Designing a nanobody against a leucine-rich repeat protein from Hydroidolina

The target is a leucine-rich repeat containing protein from Hydroidolina, and the sequence used here may be just one domain of it.

Target sequence: MSIFAGLDDSSGSNIDFSLSLSYQGLNEIPEDVIKKHSKQTTSLDLSYNIFKCLISLRQFDQLHTVILDHNALDEHFCFPGKFPAIKLLSVNGNKIANLSVFVNRMSQDLPNLTFLSMMKNDAAPSYFNGGTKSQNEDYRSYVISHFPKLRNLDGWPILDGEREQAYRLYGKRWKIKKRTASSYT

The binding site spreads across several strands and their adjoining loops. The binder is a nanobody (VHH) of 124 residues, with three variable loops, CDR1, CDR2 and CDR3, mounted on a framework.

Starting nanobody: QVQLVESGGGLVQAGDSLTLSCAASGRTYSIFFMGWFRQHPGKEREFVASINEYTDPTYYADSVKGRFTISRDDVKNMVYLQMNSLKPEDTAVYYCAALASILPSVRAEEYNYWGQGTQVTVSS

Predicted structure:
């Protein structure tokens, strides 16, 4: 367990507190860690564990950064509620296989996400898993269309032209369908 | 390969303001913090300020809080250090640095990329 605490006087309010529980064989966050640290933790590293579920994050109300690389997450995991302050999520090397299930849920849970990394998941086609350039481009367009504030996907900046393309492919069709459904309910 | 180029250093008088700039180029996209360090003659580099590239928190050394402001321009890929109320003890070589860790650090040895440095001299 590693801890870093920083004081941010420029904002006048936030103290940045980084907690790492990486390489601990965890499937849940220990109660003593939650009691001691949950209320001040802003950056949480849970990488290289066996997490399948994030219910323990319910107690963490200051998070802006979550690292879940190399766990056992599939596309059905979710945050325990809405976390509008989380801007950075990394879930590399998990078991996320269904892109639409993951992206639809995560965009609801994390509406203000600016950075997402999900490399080395079956849902993210790239040369690492035998995906073509065209499959990677379509995957990127789909993800971009669900995260309006995203600036970086899988370590690559999202360009204005790329967001325009994503809107043309998925945003127009998606938004028209959603508005029509809302109109009938 | 990330390349960092500082500019804006020079000679000023105590009480003056100065803005340092850092231009970042290259293809690394795992840079999560941009920061400034300074090195006084005969001393190790010390942390001055840093900014998270994706979540926007800023961090300052106690000796510069309230006088220095770090900011960024995502369009120009620039990071700035606005230095106000300069003192002779701010005289140093200032370095732009980049950190490839999602978690913050104030330790110079943890930073992955460095600029060449720019001299700031504050005369009384």
């Amino acid at each position: 367990m590693s801890i870093f605490a920083g004081l941010d006087d420029s904002s006048g309010s936030n103290i940045d507190f980084s907690l790492s529980l990486s390489y601990q064989g965890l499937n849940e966050i220990p109660e003593d860690v939650i009691k001691k640290h949950s209320k001040q933790t802003t950056s949480l590293d849970l990488s290289y564990n066996i997490f399948k579920c994030l219910i323990s994050l319910r107690q963490f109300d200051q998070l802006h950064t979550v690292i879940l690389d190399h766990n056992a997450l599939d596309e059905h995991f979710c945050f325990p509620g809405k976390f509008p302050a989380i801007k950075l999520l990394s879930v590399n090397g998990n078991k996320i296989a269904n892109l639409s299930v993951f992206v639809n849920r995560m965009s609801q849970d994390l509406p203000n996400l600016t950075f997402l990394s999900m490399m080395k998941n079956d849902a993210a086609p790239s040369y690492f898993n035998g995906g073509t350039k065209s499959q990677n481009e379509d995957y990127r367009s789909y993800v971009i269309s669900h995260f309006p504030k995203l600036r970086n996907l899988d370590g690559w900046p999202i360009l204005d032209g790329e967001r325009e393309q994503a809107y043309r492919l998925y945003g127009k069709r998606w938004k028209i369908k959603k508005r029509t459904a809302s109109s009938y309910t | 390969q990330v390349q960092l180029v500082e500019s804006g250093g020079g000679l000023v008088q105590a009480g003056d303001s100065l803005t340092l700039s850092c231009a970042a180029s290259g293809r690394t996209y795992s840079i999560f913090f941009m920061g400034w360090f300074r090195q006084h003659p005969g001393k190790e580099r010390e942390f001055v300020a840093s900014i998270n590239e994706y979540t926007d928190p800023t961090y300052y050394a106690d000796s510069v809080k309230g006088r220095f402001t770090i900011s960024r321009d995502d369009v120009k890929n620039m990071v700035y250090l606005q230095m106000n109320s300069l003192k002779p003890e701010d005289t140093a070589v200032y370095y732009c640095a980049a950190l490839a860790s999602i978690l913050p650090s104030v330790r110079a040895e943890e930073y992955n990329y460095w600029g060449q440095g720019t001299q700031v001299t504050v005369s009384s």

Residues are numbered sequentially along each chain, without an antibody numbering scheme. The target's strands present a hydrophobic patch of Ile67, Leu88 and Phe115, along with polar residues such as Asp16, Ser18, Ser43 and Asp45. Its loops supply His64, Lys87, Thr114, Arg151, Asn152 and Trp156, among others.

In the starting design, the nanobody's Phe32 in CDR1 and Ile102 in CDR3 cover the hydrophobic patch, while CDR2 reaches from target Asp16 to target Asn152. Each candidate below is made from the template, meaning the best design so far, and is compared with it. All structures and binding outcomes here are predictions, with no laboratory measurement to back them.

1. The first candidate carries p.Tyr59Glu in CDR2, and predicted affinity falls. In the template, binder Tyr59 lies against target Asp16 and forms a hydrogen bond with it. Glutamate removes the ring and would bring a negative charge toward that aspartate, so lost packing and repulsion are both plausible costs. The candidate cannot be placed reliably on the target, which leaves its new contacts unknown. The starting design remains the template.

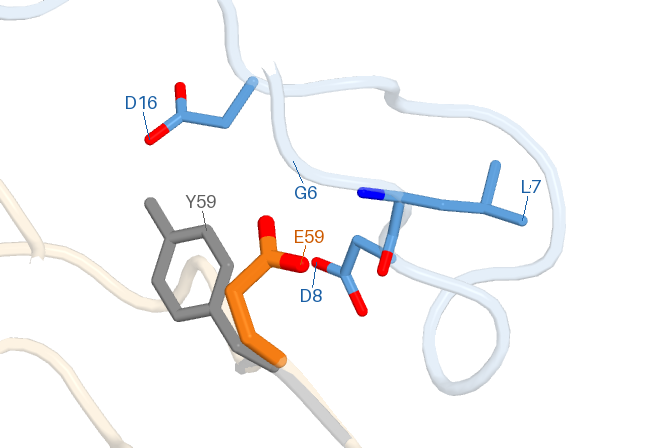
The p.Tyr59Glu candidate is laid onto the template's pose, with the old side chain in gray, the new one in orange, and target Gly6, Leu7, Asp8 and Asp16 in blue. These views use one predicted model apiece and draw its polar contacts as dashes; the text goes by what most predictions agree on, which may be fewer bonds.

2. With p.Thr55Ser, also in CDR2, computed binding goes down. Binder Thr55 rests against target His64 and Lys87. Serine keeps the hydroxyl but lacks threonine's methyl group, which adds packing surface and restricts local motion. Either role could matter here, although the mutant complex is too uncertain to show what serine does. Thr55 stays.

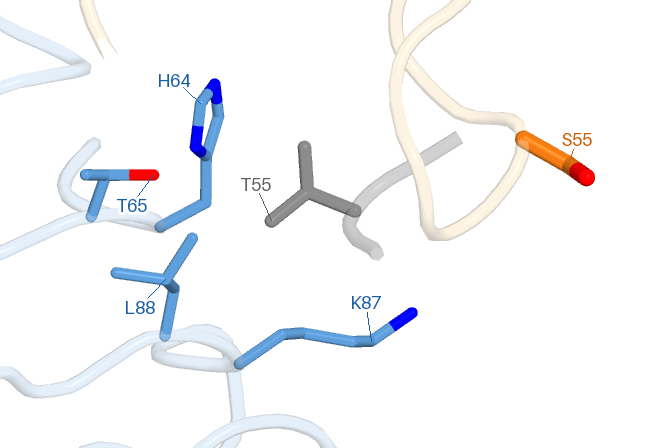
The p.Thr55Ser mutation is overlaid on the template's pose beside target His64, Thr65, Lys87 and Leu88.

3. The candidate bearing p.Tyr59Lys ranks lower than the template. A lysine could in principle replace the tyrosine's hydrogen bond to target Asp16 with a salt bridge, but no dependable binding arrangement emerges to support one. Since both a negative and a positive side chain fare worse than tyrosine, charge alone does not explain this position. The template is unchanged.

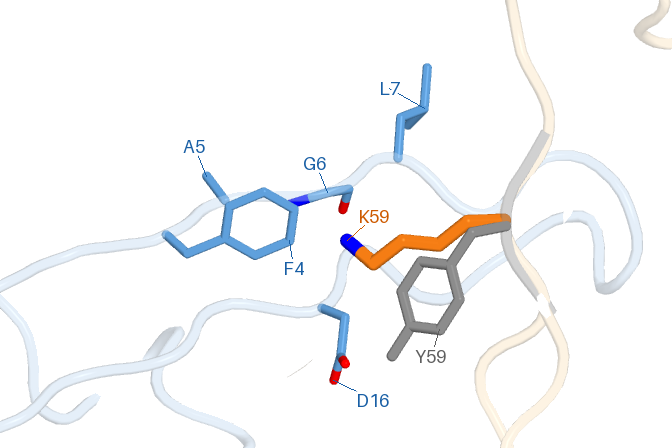
Target Phe4, Ala5, Gly6, Leu7 and Asp16 are drawn around p.Tyr59Lys, with the candidate superimposed on the template's pose.

4. The mutation p.Tyr59Gln is computed to be unfavorable. Glutamine is neutral and can donate a hydrogen bond, as tyrosine does to target Asp16, yet the nanobody's placement again becomes uncertain. A likely reading is that a shorter, flexible donor cannot stand in for a hydroxyl held at the end of a rigid ring. The mutation is dropped.

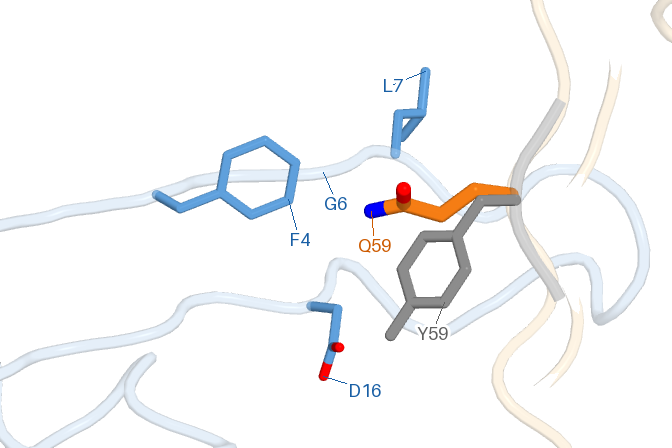
The p.Tyr59Gln candidate is shown in the template's pose near target Phe4, Gly6, Leu7 and Asp16.

5. For p.Tyr59Phe + p.Leu103Phe, predicted affinity falls. The first mutation keeps the ring beside target Asp16 but deletes the hydrogen-bonding hydroxyl. The second enlarges a CDR3 residue that only grazes target Ser18, Ser43 and Asp45. Neither phenylalanine can be located with confidence. The missing hydroxyl, the added bulk over a polar surface, or both may be responsible, and neither mutation is kept.

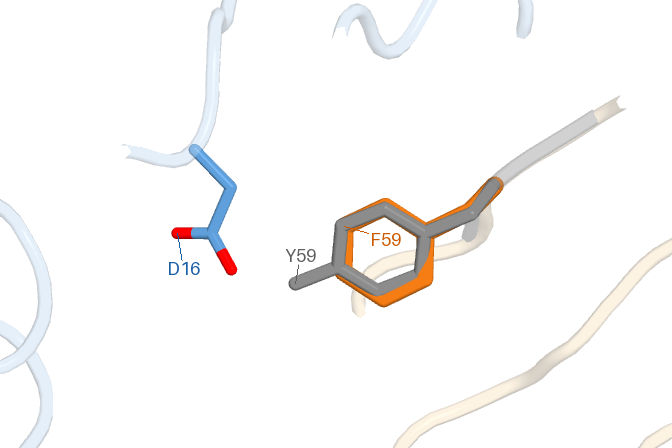
The p.Tyr59Phe mutation appears beside target Asp16, with the candidate laid onto the template's pose.

6. Combining p.Tyr29Pro + p.Ile102Leu gives a candidate that ranks lower. In the template, Tyr29 in CDR1 leans on target Trp156, and Ile102 in CDR3 sits against target Ile67 and Leu88. Proline removes an aromatic ring and constrains the backbone, while leucine stays hydrophobic but branches farther from the main chain. The new contacts are not reliably defined, and the cost cannot be assigned to either mutation alone. Both are discarded.

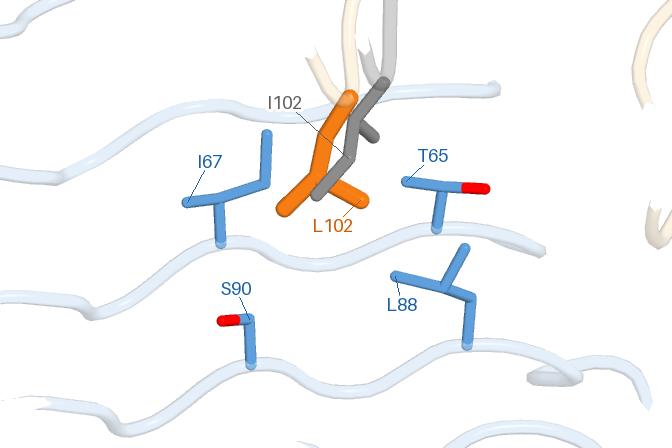
The p.Ile102Leu mutation is shown with target Thr65, Ile67, Leu88 and Ser90.

7. Computed binding goes down with p.Tyr59Ala. A methyl side chain offers neither the reach nor the hydroxyl that tyrosine presents to target Asp16, and the prediction settles on no clear complex. The result suggests that the earlier replacements do more than introduce awkward groups: they also remove a useful contact. Tyr59 remains in the template.

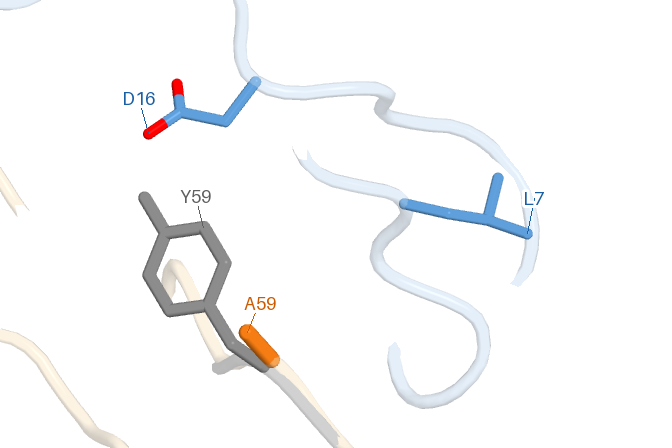
Target Leu7 and Asp16 accompany p.Tyr59Ala, overlaid on the template's pose.

8. In CDR1, p.Phe32Arg is computed to be unfavorable. Binder Phe32 nestles against target Leu88 and Phe115, a nonpolar surface well suited to an aromatic ring. Arginine in the same place would have to shed water from its charged group, with no compensating charge on those residues. This is an inference from the old contacts, since the candidate has no trustworthy docked structure. The starting design is still the template.

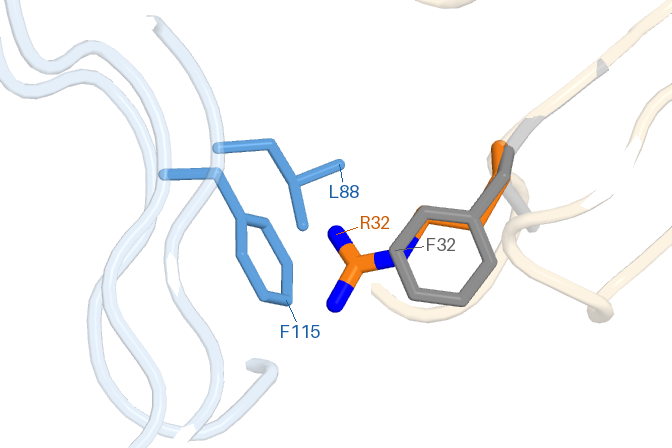
The p.Phe32Arg candidate is superimposed on the template's pose next to target Leu88 and Phe115.

9. With p.Ile102Pro in CDR3, predicted affinity rises. Proline keeps the isoleucine's packing against target Ile67 and Leu88, and its neighbors gain contacts: binder Leu103 now presses on target Asp45, and binder Pro104 on target Ser18. Proline's ring is nonpolar and also restricts the backbone, so it may hold the loop in a shape that lies closer along the strands. Leucine, tried earlier as part of a pair, offers no such restraint. This candidate becomes the template.

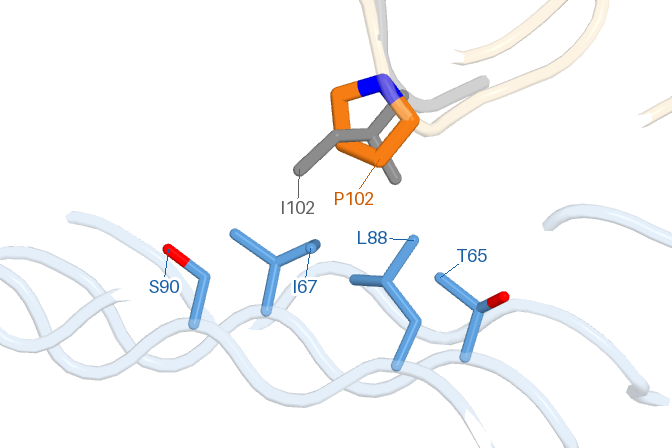
The p.Ile102Pro mutation is drawn among target Thr65, Ile67, Leu88 and Ser90.

10. On the new template, p.Asn52His in CDR2 ranks far lower. Binder Asn52 makes only glancing contact with target His64, and the histidine variant has no well-defined position on the target. So light a contact does not explain so large a loss. The bulkier ring might crowd the interface or disturb the shape of CDR2. Asn52 is retained.

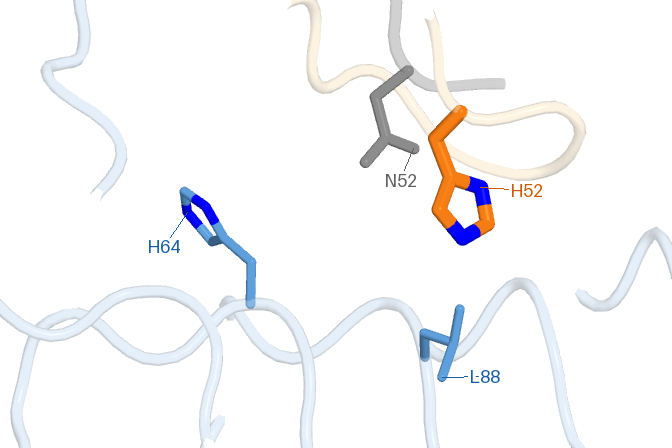
Target His64 and Leu88 are shown beside p.Asn52His.

11. The CDR1 pair p.Tyr29Asp + p.Ser30Asp makes computed binding go down sharply. In this template, binder Tyr29 merely brushes target Gly155, while binder Ser30 lies against target Phe115. The mutations would put adjacent negative charges at the edge of the hydrophobic patch, where stripping water from them is probably costly. Where the aspartates end up is uncertain, and their separate effects are unknown. Neither is carried forward.

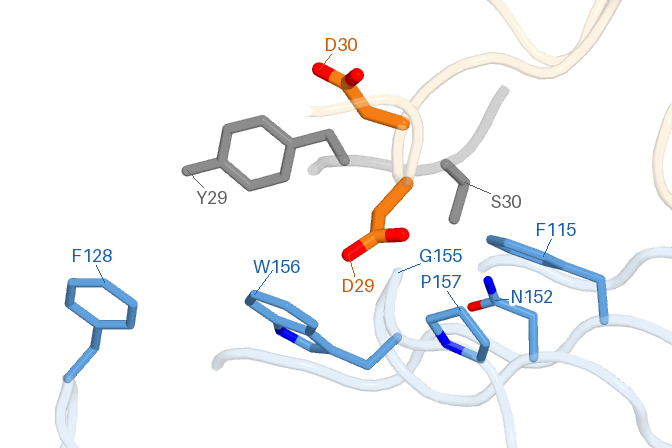
The pair p.Tyr29Asp + p.Ser30Asp is shown with target Phe115, Phe128, Asn152, Gly155, Trp156 and Pro157.

12. Predicted affinity falls steeply for p.Tyr54Gln in CDR2. Binder Tyr54 is closely engaged, fitting against target Thr114, Phe115, Arg151 and Asn152, with a backbone hydrogen bond to Thr114 and a further hydrogen bond to Asn152. Glutamine can form hydrogen bonds but lacks the broad aromatic face, and no convincing complex is obtained with it. The ring probably seats this part of the loop and aligns its polar contacts. The template keeps Tyr54.

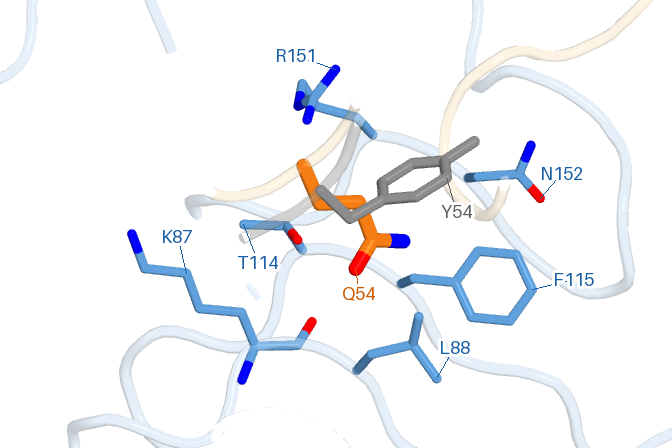
The p.Tyr54Gln candidate is laid onto the template's pose among target Lys87, Leu88, Thr114, Phe115, Arg151 and Asn152.

13. In CDR3, p.Pro104Gly + p.Val106Ile is computed to be favorable. Binder Pro104 contacts target Phe4 and Ser18, whereas the glycine only skims Ser18. Binder Val106 lies on target Phe4 and Leu7, whereas the larger isoleucine meets target Ile15. The nanobody also shifts, so that its Tyr29 gains packing against target Pro157 and its framework Lys65 loses packing against target Asp8. Glycine's flexibility and isoleucine's extra nonpolar surface may allow a better overall fit, but the gain can be credited only to the pair. Both join Pro102 in the template.

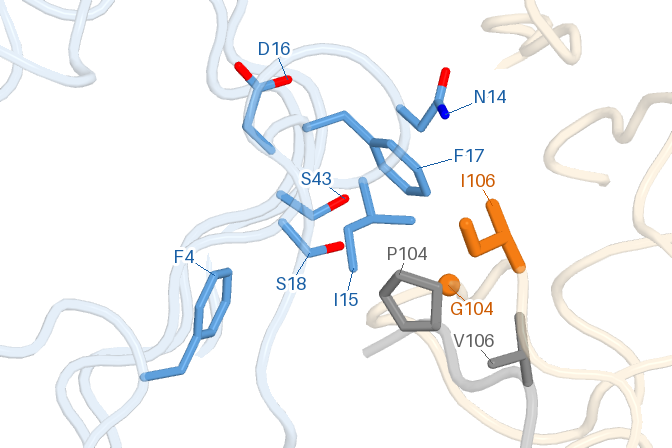
The pair p.Pro104Gly + p.Val106Ile is drawn with target Phe4, Asn14, Ile15, Asp16, Phe17, Ser18 and Ser43.

14. With p.Glu53Leu in CDR2, computed binding goes up. Binder residue 53 makes a backbone hydrogen bond to target Arg151 both before and after the mutation, so its contacts do not account for the gain. The glutamate shows no salt bridge to that arginine, which may be why its charge is dispensable. Leu53 is carried into the template.

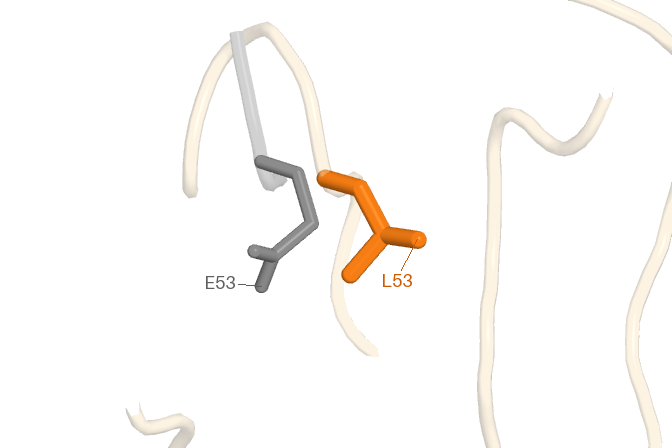
The p.Glu53Leu mutation is shown alone, as no target residue is close enough to be drawn.

15. The candidate with p.Pro57Ile in CDR2 ranks lower. Isoleucine rests against target His64 just as proline does, but interactions present elsewhere in the current template disappear: the salt bridge from binder Asp56 to target Lys87, and the backbone hydrogen bond from binder Gly104 to target Ser18. Proline may therefore serve to brace CDR2, orienting its neighbor and influencing how the whole nanobody sits. Pro57 is kept.

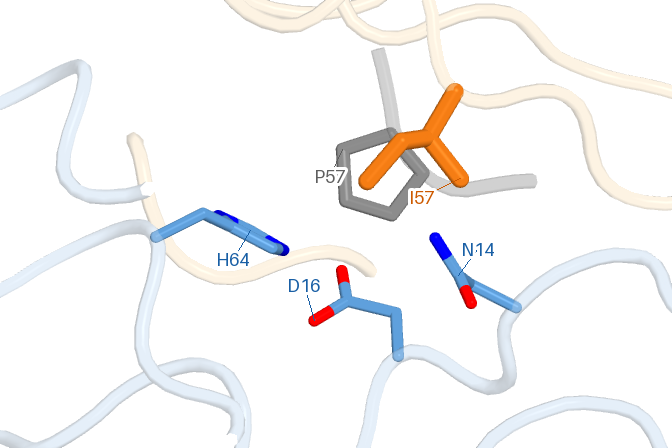
Target Asn14, Asp16 and His64 are drawn around p.Pro57Ile.

The best design overall is candidate 14, which carries p.Glu53Leu + p.Ile102Pro + p.Pro104Gly + p.Val106Ile. It ranks far higher than the starting nanobody, and its interface is predicted with moderate confidence.

Final nanobody: QVQLVESGGGLVQAGDSLTLSCAASGRTYSIFFMGWFRQHPGKEREFVASINLYTDPTYYADSVKGRFTISRDDVKNMVYLQMNSLKPEDTAVYYCAALASPLGSIRAEEYNYWGQGTQVTVSS

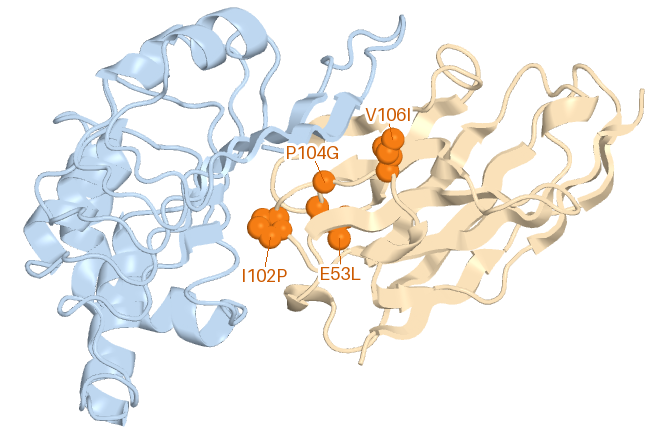
The whole final complex is shown with the target in pale blue, the nanobody in pale orange, and the side chains that differ from the start as orange spheres.

Against this target, the predictions favor nonpolar rings over the hydrophobic patch. Binder Phe32 covers target Leu88 and Phe115, and binder Pro102 covers target Ile67 and Leu88 while probably shaping CDR3. Farther along that loop, Leu103 lies against target Ser43 and Asp45, and Gly104 makes a backbone hydrogen bond to target Ser18. This small, flexible residue is favored in combination with Ile106. In CDR1, Tyr29 adds packing against target Pro157.

CDR2 carries most of the polar recognition. The predictions favor tyrosine at binder position 54, against target Phe115, Arg151 and Asn152, and at position 59, against target Asp16, each pairing a ring with a hydrogen bond. Between them, binder Thr55 and Pro57 fit against target His64, and the acidic Asp56 pairs with target Lys87. Binder position 53 bonds to target Arg151 through the backbone, and leucine is preferred to glutamate there.

The computed results argue most strongly against histidine at binder position 52, glutamine at 54, and paired aspartates at 29 and 30. They also disfavor arginine at 32, serine at 55, isoleucine at 57, and charged, flexible polar or small replacements for Tyr59. In these predictions, a side chain does best when it suits both the target surface it faces and the shape of the loop that carries it.